# A minibinder against CheW

An isoleucine on a short helix marks this site on CheW, a chemotaxis protein from Halobacteriales. Strands carrying both nonpolar and acidic side chains lie around it. All structures here are computed, and every change in binding reflects a model's judgment of the interface rather than a measurement.

Target sequence: MSKSVADVQVLVFRLEDKRYCVDIAHVDEIVDREKLTQLPNSKPHVEGVMDLRGTTTTIVNPKTVLELDDSETGDRVVVFDTEGEGSTGWLIDEVSQVVSVDEEELDESVESESVHGVVRRGDDFVVWLKPSAIHA

Starting 73-residue binder: RRLVFRDPDGEVIATIDLDAPLAAAPDDYSDPRVVTFRSGGNTYRAYFNRDPVFLALVDEDGNILRISRAELQ

Backbone model:
Amino acid sequence: MSKSVADVQVLVFRLEDKRYCVDIAHVDEIVDREKLTQLPNSKPHVEGVMDLRGTTTTIVNPKTVLELDDSETGDRVVVFDTEGEGSTGWLIDEVSQVVSVDEEELDESVESESVHGVVRRGDDFVVWLKPSAIHA
Amino acid sequence: RRLVFRDPDGEVIATIDLDAPLAAAPDDYSDPRVVTFRSGGNTYRAYFNRDPVFLALVDEDGNILRISRAELQ
Repeated sequence: MSKSVADVQVLVFRLEDKRYCVDIAHVDEIVDREKLTQLPNSKPHVEGVMDLRGTTTTIVNPKTVLELDDSETGDRVVVFDTEGEGSTGWLIDEVSQVVSVDEEELDESVESESVHGVVRRGDDFVVWLKPSAIHA
Repeated sequence: RRLVFRDPDGEVIATIDLDAPLAAAPDDYSDPRVVTFRSGGNTYRAYFNRDPVFLALVDEDGNILRISRAELQ
């Protein structure tokens, strides 16, 4: 029996009462939210921009894209490198873990535009998101 | 250049030399870079992006203990 040696490390975080993850290789920084400057005429999920050490980072709310209750925004920002498109940060409620996911734990049958799959962690499920579907 | 982590009592639990090569974890993590170290009988992992910028410090079970910024404490 051979097992993939290229296990993916994922950052696990919370939105509302559910857990989500992304490949941590896409993550540039994890910081606390600072004051946001709102942008006129932006998409509904764009909360504004934040200055991060002199770089303007566009801040989006994944709860809006995932059609969750977005009446409360989180205080953590996960910043992604969007390859030459500047930086995008996600408002999340809490970061909790960095763990390895192997192929046997990942169920890709629930893939969609914003979901890569679902990771089984014992009796719990963690939704693996596609960052590109959520970015600004 | 060094990144210093302290416990709540102010004791140094790790010092990571950012000018030294960062090694992948033994399980061949592809990215980001990971440094594994022991302190006080505990095992920790520090994750970095490619620049490197510190992302998170985790315990043996993967629970996040601290997030980025050199001055988290």

Initially, binder Pro32, Tyr47 and Leu55 surround that isoleucine, the target's Ile24. The binder loop containing Gly62 and Ile64 forms backbone hydrogen bonds with the target strand spanning Val95 to Val98. Each mutant alters the running best, beginning with this design.

## Tyrosine 29 to asparagine, arginine 45 to phenylalanine

Both binder residues sit on strands, Tyr29 grazing target Gln9 and Arg45 grazing target Val98. Here is the call for this pair: predicted binding is sharply down. No reliable docked structure emerges, and such light contacts do not explain why.

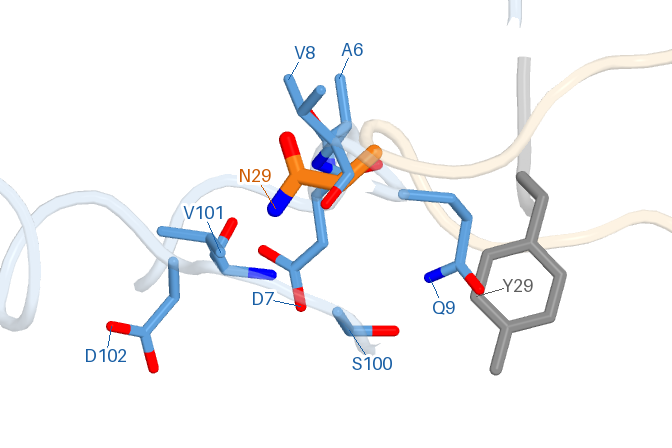
Tyrosine 29 to asparagine, overlaid on the earlier pose near target Val8 and Gln9, with the old side chain gray, the new orange and target residues blue. The close-ups each come from a single predicted structure, whose polar contacts are dashed; the text counts only contacts that most of the models share.

## Tyrosine 29 to phenylalanine, asparagine 49 to glutamine

Binder Tyr29 loses its hydroxyl, while loop residue Asn49, which hydrogen-bonds to the backbone of target Asp28, grows by one carbon. We'd expect binding to be far weaker than the running best's. The model cannot place the binder confidently. Either substitution might disturb a polar contact that depends on exact reach.

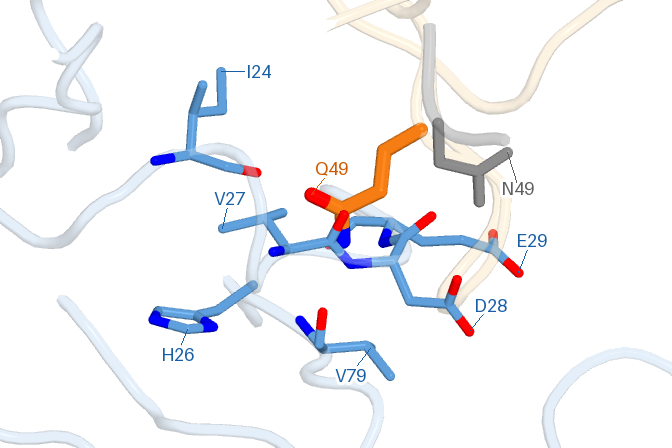
Asparagine 49 to glutamine, overlaid on the earlier pose near target Asp28.

## Tyrosine 47 to tryptophan, asparagine 63 to arginine

Binder Tyr47 lies on a strand against target Gln9, Ile24 and Val98, hydrogen-bonding to Gln9. Binder Asn63 hydrogen-bonds to target Gln97. In silico, affinity declines steeply. With no trustworthy pose, we can only suspect that the larger side chains crowd the interface.

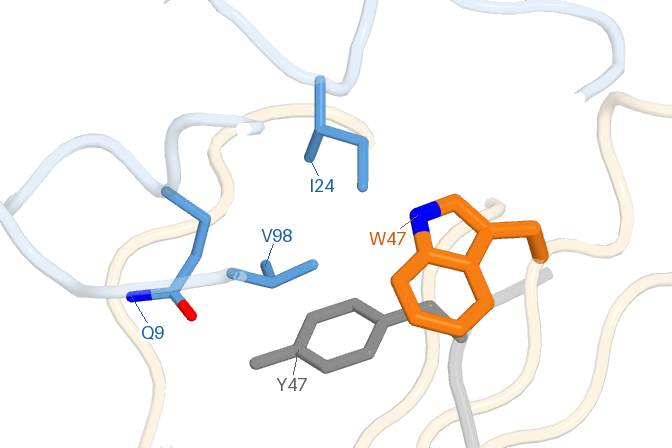
Tyrosine 47 to tryptophan, overlaid on the earlier pose near target Gln9, Ile24 and Val98.

## Arginine 45 to glutamate

This substitution reverses the charge of a binder residue that only brushes target Val98. From what the model says, it likely diminishes binding greatly. The binder again has no dependable placement. An added negative charge may suit this acidic target poorly, or arginine may support the binder's own structure.

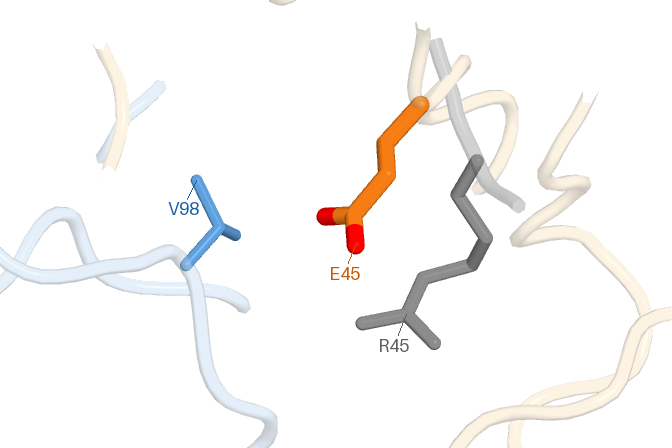
Arginine 45 to glutamate, beside target Val98.

## Valine 53 to arginine

Consider replacing binder Val53, a loop residue resting against target Glu29. Arginine here tends to improve modelled binding. It forms salt bridges with target Asp28 and Glu29, which plausibly outweigh its closeness to the target's own Arg53. This mutant becomes the running best.

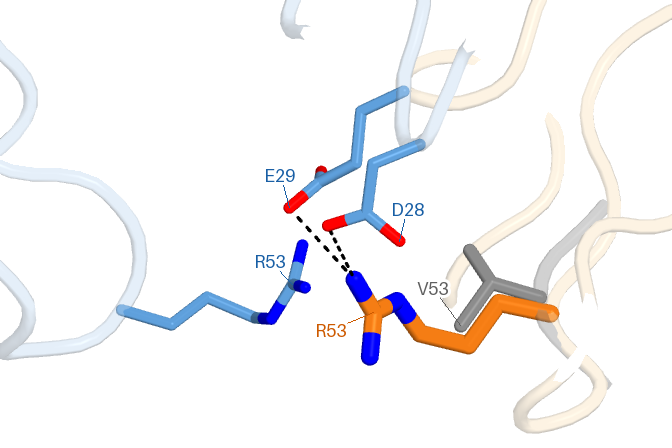
Valine 53 to arginine, with target Asp28, Glu29 and Arg53.

## Tyrosine 47 to isoleucine, leucine 55 to lysine

Binder Tyr47 supplies a hydrogen bond to target Gln9, and strand residue Leu55 covers target Ile24, Val27, Asp28 and Glu29. The predicted classification is affinity-reducing. Isoleucine keeps Ile24 and Val98 but loses Gln9. Lysine hydrogen-bonds to the backbone of Ile24 and Val27 while covering less surface. These losses probably outweigh the gains, which include a salt bridge from binder Arg66 to target Asp32.

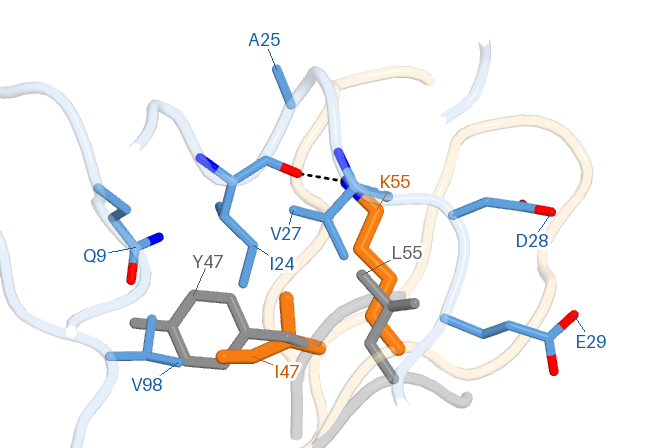
Leucine 55 to lysine and tyrosine 47 to isoleucine, with target Gln9, Ile24, Val27 and Val98.

## Aspartate 28 to histidine, phenylalanine 54 to leucine

Neither binder Asp28, on a strand, nor Phe54, in a loop, touches the target consistently. The call is that predicted binding goes up. The replacements make no lasting contact either. Binder Leu55 trades target Asp28 for Ile30, and binder Arg53 loses both salt bridges, so the contacts do not explain the gain. Removing a negative charge might help. Both substitutions are carried forward.

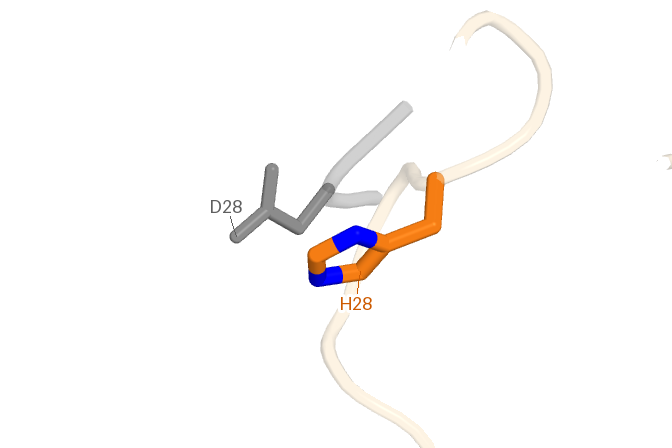
Aspartate 28 to histidine, with the old binder overlaid on the new pose and no target residue close enough to draw.

## Proline 52 to arginine, arginine 53 to valine

Binder Pro52 has no regular target partner, and binder Arg53 now lies against target Arg53. We'd expect this mutant to bind more weakly than the running best. Neither new residue engages the target steadily. Perhaps arginine cannot do the same job one position over, or the loop needs proline's rigidity.

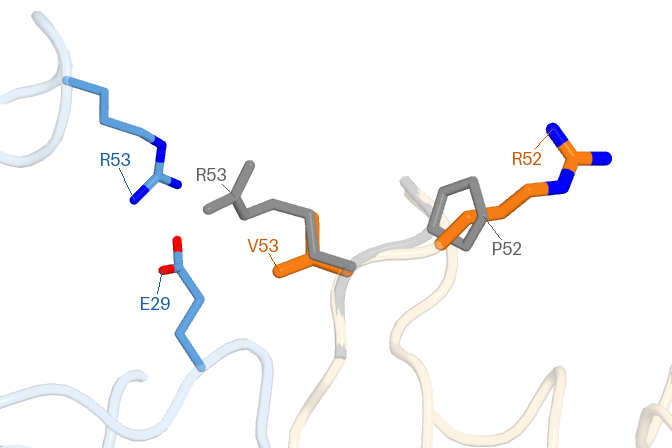
Arginine 53 to valine and proline 52 to arginine, near target Glu29 and Arg53.

## Asparagine 63 to threonine

Binder Asn63 hydrogen-bonds to target Gln97 from the loop that pairs with the target's strand. In silico, affinity falls relative to the running best. Threonine merely skims target Ser96 and Gln97, although binder Arg53 regains its salt bridge to target Glu29. The missing hydrogen bond may contribute, or threonine's branched shape may fit this loop poorly.

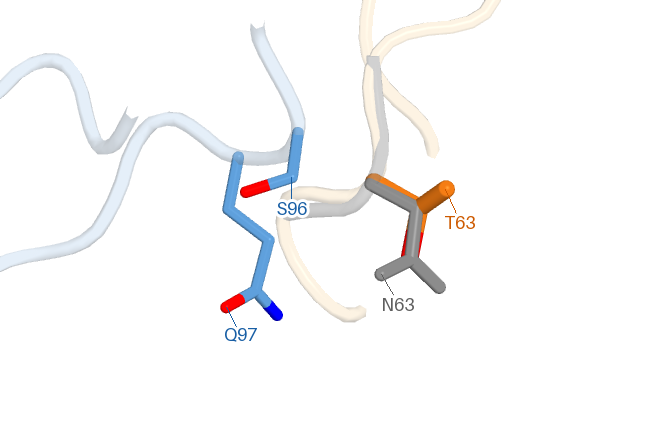
Asparagine 63 to threonine, with target Ser96 and Gln97.

## Proline 32 to leucine, isoleucine 64 to leucine

Binder Pro32 contacts target Ile24 and Ala25, while Ile64 lies along target Val95 to Val98. According to the model, the pair likely enhances binding. Leu32 keeps Ile24, and Leu64 retains all of isoleucine's contacts. Binder Tyr29 now reaches target Ile24 and hydrogen-bonds to target Asp23, suggesting a small repositioning that neither substitution can claim alone. This mutant becomes the running best.

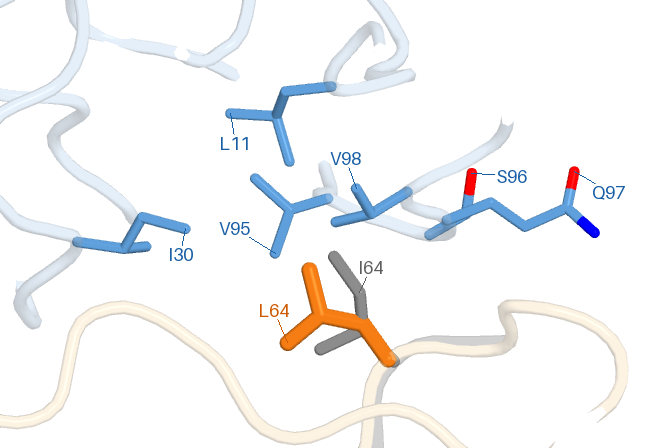
Isoleucine 64 to leucine, with target Leu11, Ile30 and Val95 to Val98.

## Tyrosine 29 to phenylalanine, leucine 32 to glutamine

Binder Tyr29 now contacts target Val8, Gln9, Asp23, Ile24 and Ala25, hydrogen-bonding to Asp23 and the Gln9 backbone. Binder Leu32 leans on Ile24. Together, the substitutions tend to worsen modelled binding. Phenylalanine just grazes target Asp7, and glutamine scarcely reaches Ile24 and Ala25. The hydroxyl may be what holds the ring in place.

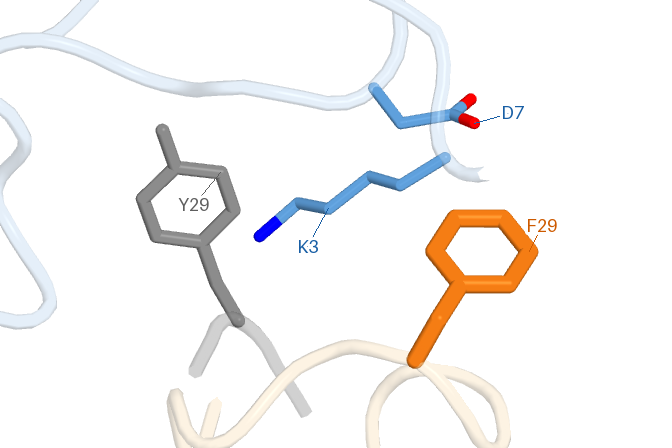
Tyrosine 29 to phenylalanine near target Lys3 and Asp7, with the old binder overlaid on the new pose.

## Arginine 53 to valine, leucine 64 to isoleucine

Both binder positions revert to their starting residues. At present Arg53 forms a salt bridge with target Glu29, and Leu64 lines target Val95 to Val98. The prediction classes this mutant as strongly affinity-reducing. No credible pose remains. Losing the charge may contribute, but the starting design docks with both residues, so context evidently matters.

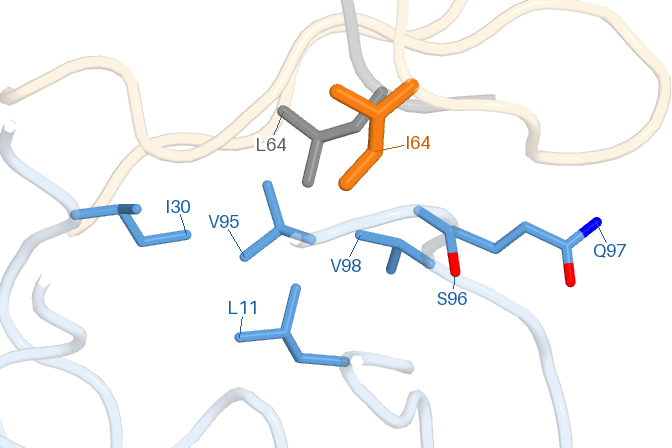
Leucine 64 to isoleucine, near target Val95 to Val98.

## Arginine 50 to glutamine, asparagine 63 to lysine

In the binder's loops, Arg50 forms a salt bridge with target Asp81, and Asn63 hydrogen-bonds to target Gln97. The call here is that predicted binding is roughly flat, so the running best stays. Both interactions disappear, suggesting that neither is essential. Threonine's earlier cost at position 63 may therefore owe more to its shape.

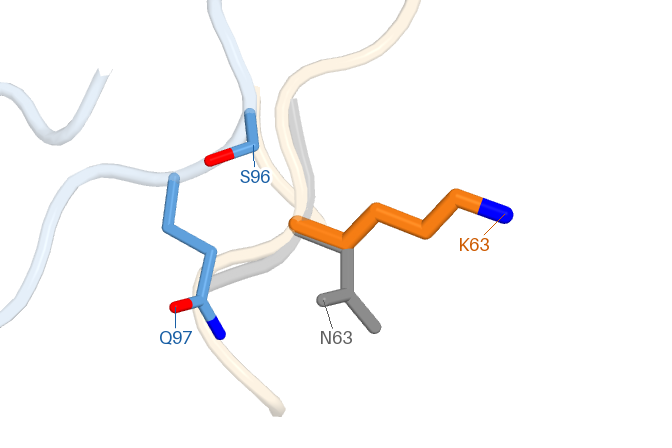
Asparagine 63 to lysine, with target Ser96 and Gln97.

## Arginine 53 to lysine, leucine 64 to serine

Binder Arg53 pairs with target Glu29, and Leu64 covers target Val95 to Val98. We'd expect weaker binding than the running best's. Lysine preserves the salt bridge. Serine keeps the backbone hydrogen bond to target Ser96 but packs only against Val95, and binder Leu55 loses target Ile30. Reduced nonpolar packing is the likelier cause, though lysine could share the blame.

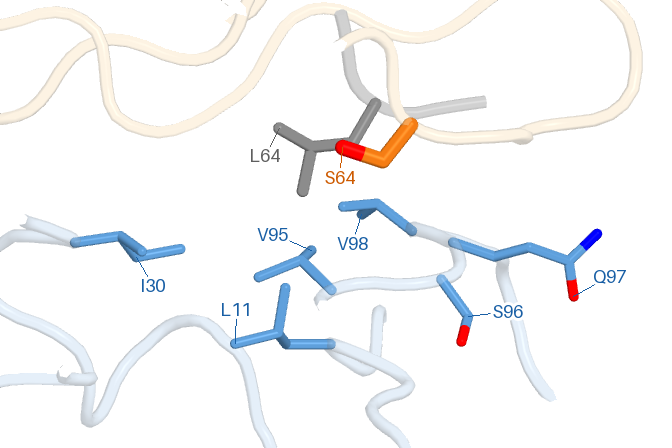
Leucine 64 to serine, with target Ile30 and Val95 to Val98.

## Tyrosine 29 to glycine, aspartate 61 to proline

Binder Tyr29 spans the patch from target Gln9 to Ile24, while loop residue Asp61 lightly touches target Gln97 and Val99. In silico, affinity drops far below the running best's. Proline keeps those faint contacts, but glycine holds none of tyrosine's. The missing ring and hydroxyl probably dominate, although proline could also strain its loop.

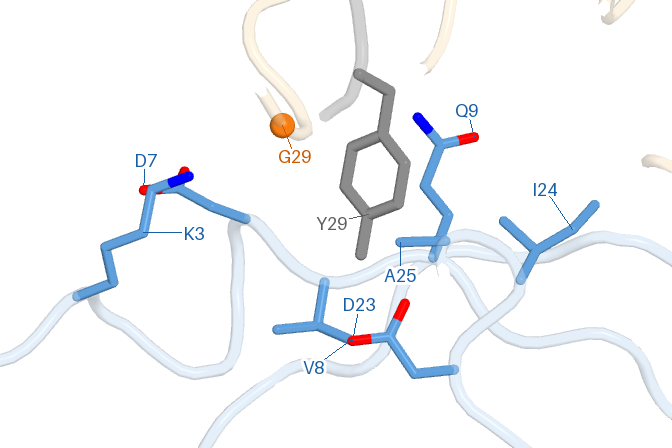
Tyrosine 29 to glycine, with target Val8, Gln9, Asp23 and Ile24.

## Leucine 32 to histidine, arginine 50 to proline

Binder Leu32 rests on target Ile24, and Arg50 pairs with target Asp81. From what the model says, the pair likely has little effect on binding, and the running best stays. Histidine hydrogen-bonds to the backbone of target Ile24 and Val27, perhaps making up for leucine's packing. The Asp81 salt bridge again looks dispensable.

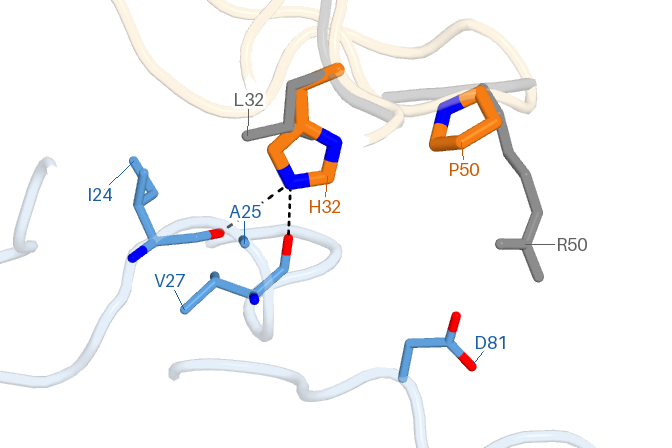
Leucine 32 to histidine and arginine 50 to proline, with target Ile24, Val27 and Asp81.

## The final design

The overall best carries five substitutions: aspartate 28 to histidine, proline 32 to leucine, valine 53 to arginine, phenylalanine 54 to leucine and isoleucine 64 to leucine. Its interface is confidently modelled, and it is predicted to bind far better than the starting design.

Final sequence: RRLVFRDPDGEVIATIDLDAPLAAAPDHYSDLRVVTFRSGGNTYRAYFNRDPRLLALVDEDGNLLRISRAELQ

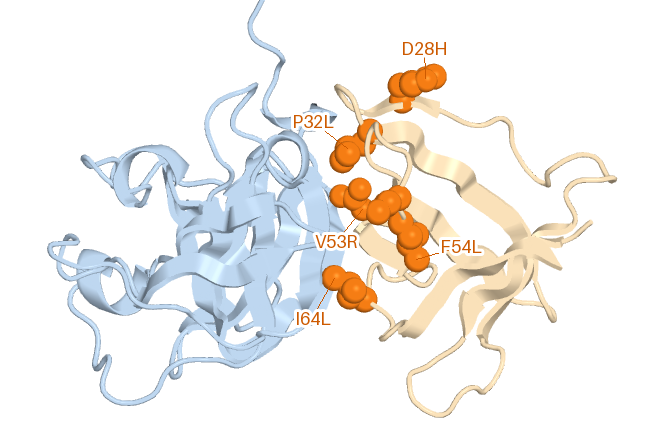
The final complex, with the target pale blue, the binder pale orange and the substituted side chains as orange spheres.

## What CheW wants from a binder

The predictions favor nonpolar cover for target Ile24 and the Val95 to Val98 strand, secured by hydrogen bonds. On the binder, that means tyrosines at 29 and 47, reaching target Asp23 and Gln9, and leucines at 55 and 64. Binder positions 62 and 64 pair with the target's backbone, and Asn49 bonds to target Asp28. Much of this evidence comes from paired substitutions, so individual preferences remain inferences.

The model also favors arginine at binder position 53, facing target Glu29, and retaining Arg45, which ends up hydrogen-bonded to the backbone of target Val98. Binder position 50 looks tolerant, and position 32 appears to accept leucine or histidine. The predictions argue against glutamate at 45, threonine at 63, a small polar residue at 64, and stripping Tyr29 of its hydroxyl or ring.